# Mutations in a minibinder against Cryptosporangium peptide deformylase

## The starting design

The starting design was a 75-residue minibinder directed at peptide deformylase from Cryptosporangium, an enzyme that removes the formyl group from newly made proteins.

Target sequence: MRRLGIAQLDDDPLLREPTVEFNLPAEVAVARRIVAELRARAADVRAVHAFRKGMGLAAPQIGFGRRVAIVHTPDVRGPIVLLNPRVVHRSAADEVRFEGCLSFFDVRGKVRRPVHLVVESQALDGTPRTTRFEGSLARLVAHEIDHLDGVLYCDRMAATDVLMPVEHYRATEAAGNY

Starting binder sequence: QRPPTIHYLWALYHRAKAHGNRARLRRLRRIVERALEEFRRNGGSASPSVEVTENHSSEAVRAQLRILRAEIRAQ

The predicted pose of the binder on its target:
């Protein structure tokens, strides 16, 4: 992943820092440019790794401390773009699933997340948007928004859970998206 | 800069081990040993070097730090 220009856990302090929002529409040109960089880098990653349930990429992972991420799913053509996103509602209903991260891709870990989210974000022109996410897409969206807050999925793991080497994970019947 | 969580330290270990990075393993060992001594000095309840989140107890974090120390020493 370092060779693809993805920031790695022990090398990049941006991964653990909160991001700066865009002033939209005033900063639309820089926002559009960072979205283009995210799309290009995500395409490079997807060219060498298969993601059954989709993948996400946050701006800090490609060296930008700005509040934008993208999510790709197999069900939707083109990425979902999350500009200045904020989670405004989380369901009480939750689910434990394995997650992985491109910034420390050698391991997988169990993370409990809400099964439904409501996210406020913006269009490039600054127009407010509210979007409801469910299931595996809600999990991907929550994972990427955490990156924008400087939170890694390992920070959310229960103390009794352990990180699993990716080779062991891939050998199990529990393997889903990796 | 906030201190790492225990699982963040485990992620650093697995990455350093997978890449054969001895310098990062030595640095990680120093962090883990410092954290264990800080817990000891503070009656087992706190360490400035490792974050104990709401999902964790100090006892659980200390137990994981001892396991991680043993894993690093075995490398």

All structures and outcomes were computed rather than measured, with each mutation judged from a predicted model of the interface.

The binder sat on a surface made mostly of loops. Its N-terminal segment ran past target R16 and D155, and its first helix laid Y8 against target L9, R16, L152 and C154. Binder H7 and H56 met the target stretch from M157 to D161, while R24, in the second helix, formed salt bridges with target D10 and D11. Each trial was built on, and compared with, the best design so far, called the parent sequence.

## Trial 1: H7N and H56F

Binder H7, in the first helix, lay against target C154, M157 and A159 and hydrogen-bonded to the backbone of A158 and D161. Binder H56, in a loop, touched target A159 and bonded to the backbone of M157 and A159. When introduced together, H7N and H56F were predicted to improve binding, and both were carried forward.

N7 kept the A158 bond and the C154 contact. F56 gave up hydrogen bonding and rested against target D155, M157, A158 and A159. A better fit of the smaller asparagine or broader packing by the ring could have helped, but their effects were not separated.

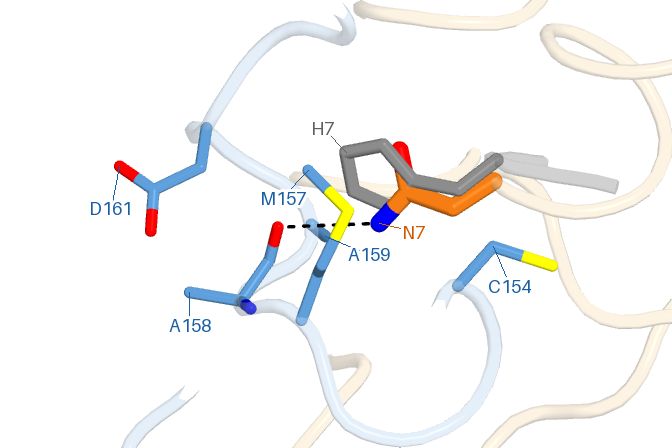
H7N near target C154, M157, A158, A159 and D161, with the old side chain in gray, the new one in orange and target residues in blue. Here and below, any dashes link polar atoms that lie close in one sampled model; a bond that most other predictions lack is treated as absent in the text.

## Trial 2: R15Y

Binder R15, in the first helix, hydrogen-bonded to target Q8 and the L9 backbone and formed a salt bridge with D11, while lying near the like-charged target R2. Under the R15Y variant, the predicted interaction was disfavoured, and the parent sequence was retained.

Y15 bonded to target R2 and touched Q8, without arginine's other contacts. A rigid, bulky ring may have suited this polar patch poorly.

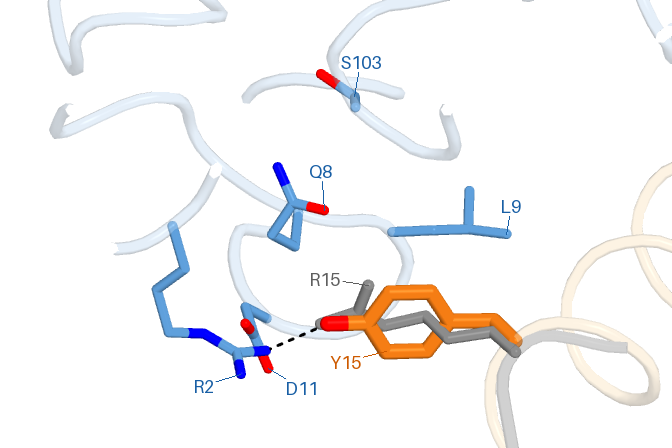
R15Y near target R2, Q8, L9 and D11.

## Trial 3: F56Q

Binder F56 made only packing contacts, with target D155, M157, A158 and A159. Changing it to glutamine tightened the modelled hold on the target, and Q56 entered the parent sequence.

Q56 touched A159 and restored a hydrogen bond to the M157 backbone. This suggested that the exposed backbone of the target loop was better served by a polar partner than by wider nonpolar coverage.

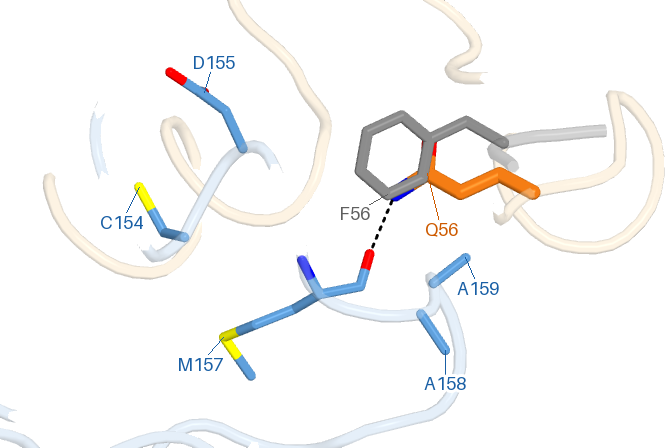
F56Q near target D155, M157, A158 and A159.

## Trial 4: A11V

Binder A11, in the first helix, touched target F104. Carrying A11V, the binder was expected to bind about as well as the parent sequence, and the mutation was not adopted.

V11 also reached target L9, C154 and L163, while binder R15 left Q8 for F104 and salt bridges with D10 and D106. The site apparently had room for a small branched residue, but the added contacts brought no clear gain.

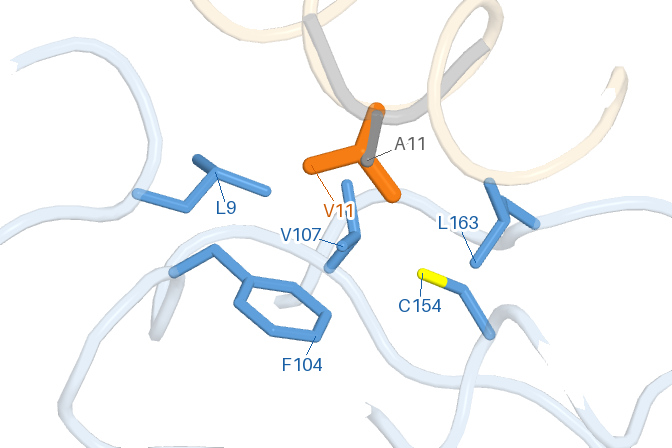
A11V near target L9, F104, C154 and L163.

## Trial 5: N7A

Binder N7 lay against target C154 and M157 and hydrogen-bonded to the A158 backbone. Taken alone, N7A was predicted to bind far less tightly than the parent sequence, and it was discarded.

A7 kept both packing contacts but could not form the hydrogen bond, and binder Q1 lost contact with target R16. The A158 bond therefore seemed an important anchor.

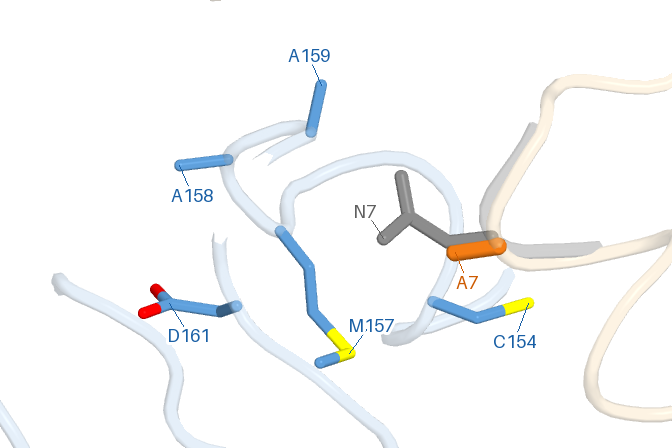
N7A near target C154, M157 and A158.

## Trial 6: N55A

Binder N55, in a loop, hydrogen-bonded to the backbone of target R156. When introduced into the binder, N55A had little predicted effect on binding, so N55 stayed.

A55 made no consistent target contact, and binder Q1 again left target R16. The R156 bond appeared dispensable, perhaps because water could replace it. The recurrence of the Q1 change also made it an unlikely cause of the N7A result.

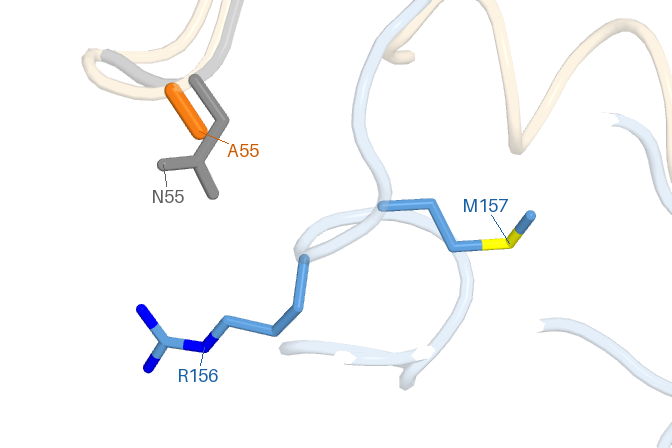
N55A near target R156 and M157.

## Trial 7: N7Y

Tyrosine replaced binder N7, which touched target C154 and M157 and bonded to the A158 backbone. Under this variant, the computed interaction was disfavoured, and N7 was retained.

Y7 kept the packing and extended to target A159 and D161, bonding to the backbone of each, but lost the A158 bond. Binder Q64 gained a bond to the A159 backbone, whereas I6 lost A159 and Q1 lost target P13 and R16. The new bonds apparently could not replace the one to A158, and the ring may have displaced its neighbours.

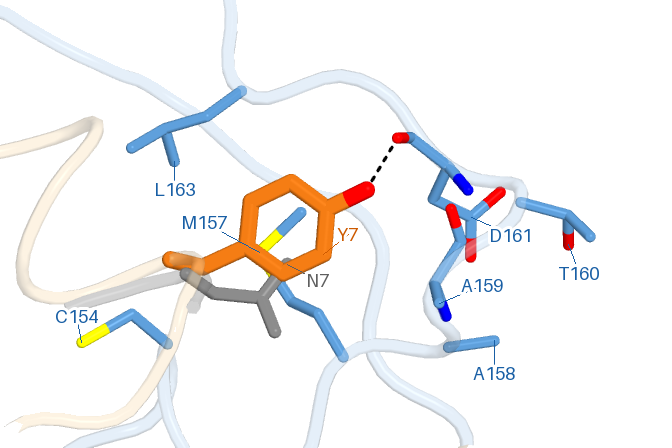
N7Y near target C154, M157, A158, A159 and D161.

## Trial 8: R15A

In the current parent sequence, binder R15 touched and hydrogen-bonded to target Q8, close to target R2. The change to alanine left the modelled hold neither clearly tighter nor looser, and it was not kept.

A15 had no lasting target contact, and binder Q1 lost target P13 and R16. Arginine thus seemed to contribute little overall, possibly because repulsion from target R2 offset its contacts. Tyrosine's penalty more likely came from the ring than from losing arginine.

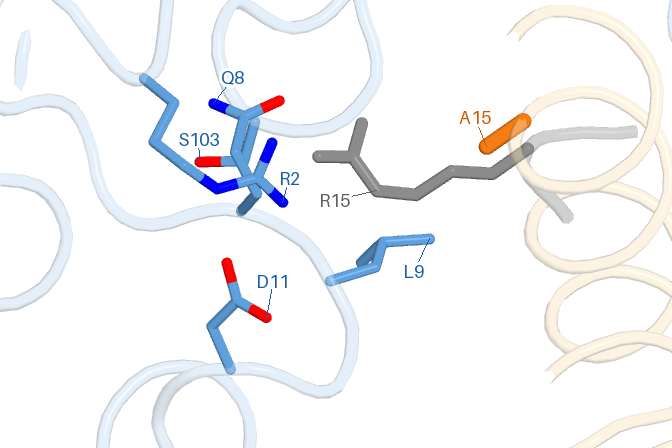
R15A near target R2, Q8 and L9.

## Trial 9: Q56M

Binder Q56 bonded to the backbone of target M157 and touched A159. Carrying Q56M, the binder was predicted to bind worse than the parent sequence, so Q56 remained.

M56 rested on target A158 and A159 without a hydrogen bond. Since methionine resembles glutamine in size and flexibility, the result pointed to the value of the amide, in agreement with F56Q.

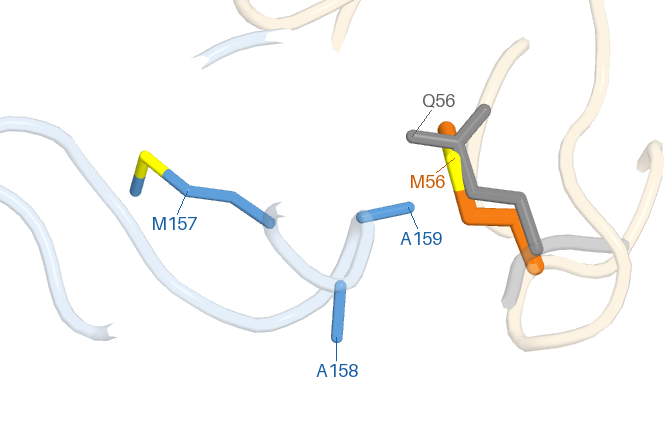
Q56M near target M157, A158 and A159.

## Trial 10: R2A

Binder R2, in the N-terminal loop, formed a salt bridge with target D155 and a hydrogen bond to the G150 backbone. Its own backbone bonded to target R16, despite their like charges. On its own, R2A was expected to bind less tightly than the parent sequence, and it was set aside.

A2 kept only the R16 bond, and binder R15 gained a bond to the target L9 backbone. The D155 and G150 contacts evidently outweighed any repulsion from R16.

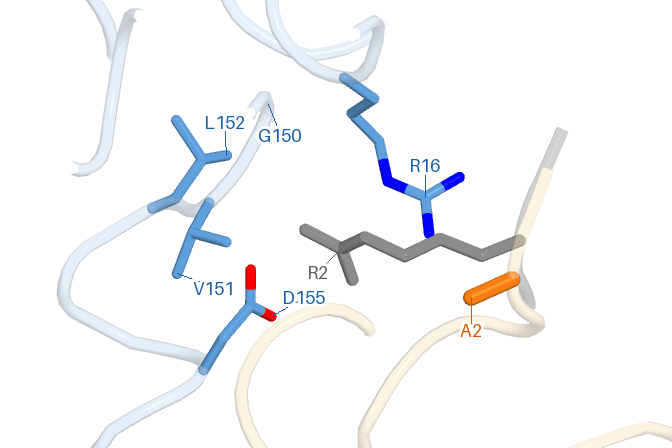
Binder R2A near target R16, G150 and D155.

## Trial 11: A11R

Arginine replaced binder A11, whose methyl group touched target F104. When introduced, A11R was predicted to impair binding severely, and it was not carried forward.

R11 lay against target L9, F104 and L163 and formed a salt bridge with D106. Binder L12 lost target L9, Q1 exchanged P13 and R16 for E17, and R15 paired with D10. Forcing a long, charged side chain into a largely nonpolar site probably cost more than the salt bridges returned.

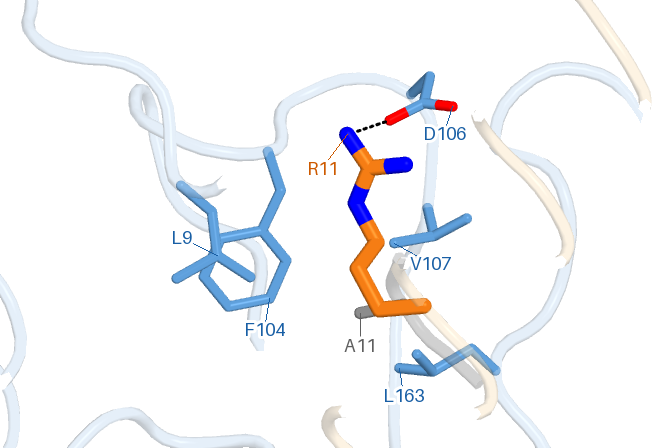
A11R near target L9, F104, D106 and L163.

## Trial 12: H14F

Binder H14, in the first helix, touched target V107. Under the H14F variant, the predicted interaction was essentially unaffected, and H14 was kept.

F14 contacted both V107 and L163 of the target. Either ring seemed adequate for this nonpolar patch.

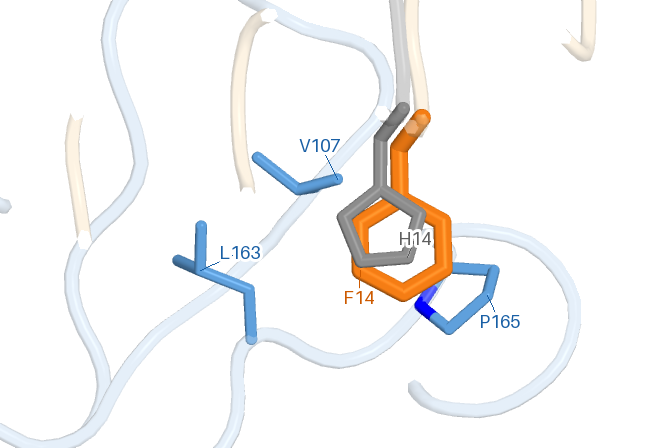
H14F near target V107 and L163.

## Trial 13: R15Q

Binder R15 touched and bonded to target Q8, near target R2. Changing it to glutamine left the computed hold about the same, and the parent sequence stood.

Q15 hydrogen-bonded to target Q8 and the S103 backbone, while binder Q1 lost target R16. As with alanine, removing the charge seemed to matter little.

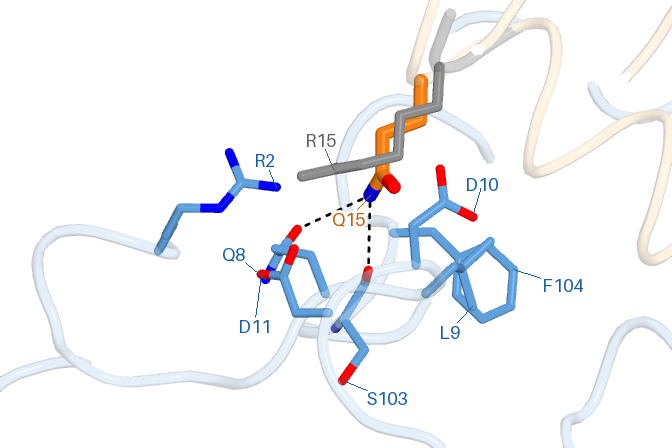
R15Q near target R2, Q8 and S103.

## Trial 14: R2F

Phenylalanine replaced binder R2, which engaged target D155, G150 and R16. Carrying R2F, the binder was predicted to bind far worse than the parent sequence, so R2 was retained.

F2 only grazed target R16, and binder Q1 lost its bond to the P13 backbone. Even the backbone bond that alanine had preserved was gone, suggesting that the ring dislodged the N-terminal segment.

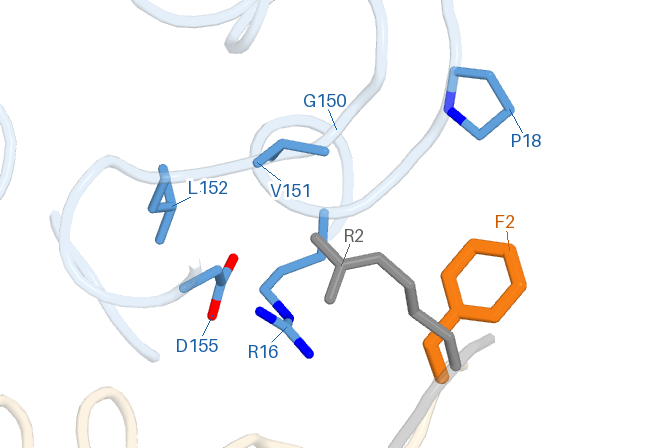
Binder R2F near target R16, G150 and D155.

## Trial 15: A18K

Binder A18, in the first helix, made only marginal contact with target D106. Taken alone, A18K was predicted to bind more tightly than the parent sequence, and it was adopted.

K18 lay against target D106 and formed salt bridges with D106 and E167. Binder R15 also gained packing and a backbone bond with target L9, and R24 gained packing with D10. Lysine probably supplied the reach and charge to engage acidic residues that alanine had left unpaired.

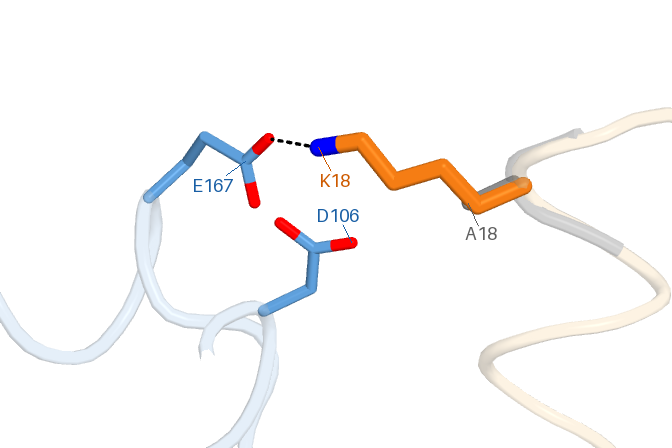
A18K near target D106 and E167.

## The final design

The best design carried H7N, A18K and H56Q relative to the start. It was predicted to bind far better than the starting design, with a confidently modelled interface.

Final binder sequence: QRPPTINYLWALYHRAKKHGNRARLRRLRRIVERALEEFRRNGGSASPSVEVTENQSSEAVRAQLRILRAEIRAQ

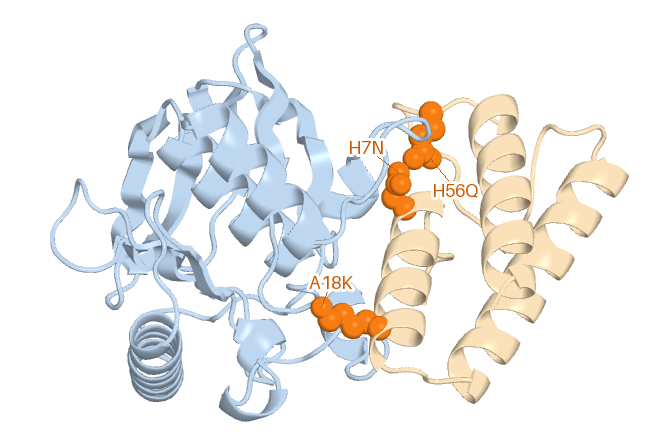
The final complex, with the target in pale blue, the binder in pale orange and the side chains that differ from the start as orange spheres.

## What the target wants from a binder

The predictions favoured precisely placed polar side chains. These were arginine at binder position 2 for target D155 and G150, asparagine at 7 for the A158 backbone, glutamine at 56 for the M157 backbone, and lysine at 18 for D106 and E167. Binder Y8 and L12 packed around target L9, and R24 and R27 paired with the acidic D10 region, although these positions were not varied.

Binder position 11 suited a small nonpolar residue, 14 accepted histidine or phenylalanine, 15 accepted arginine, glutamine or alanine, and 55 tolerated alanine. The predictions argued against alanine or the tested aromatic replacements at 2 and 7, nonpolar residues at 56, arginine at 11 and tyrosine at 15. Extra contacts alone were a poor guide, particularly when they displaced an anchoring hydrogen bond or put a charge among nonpolar residues.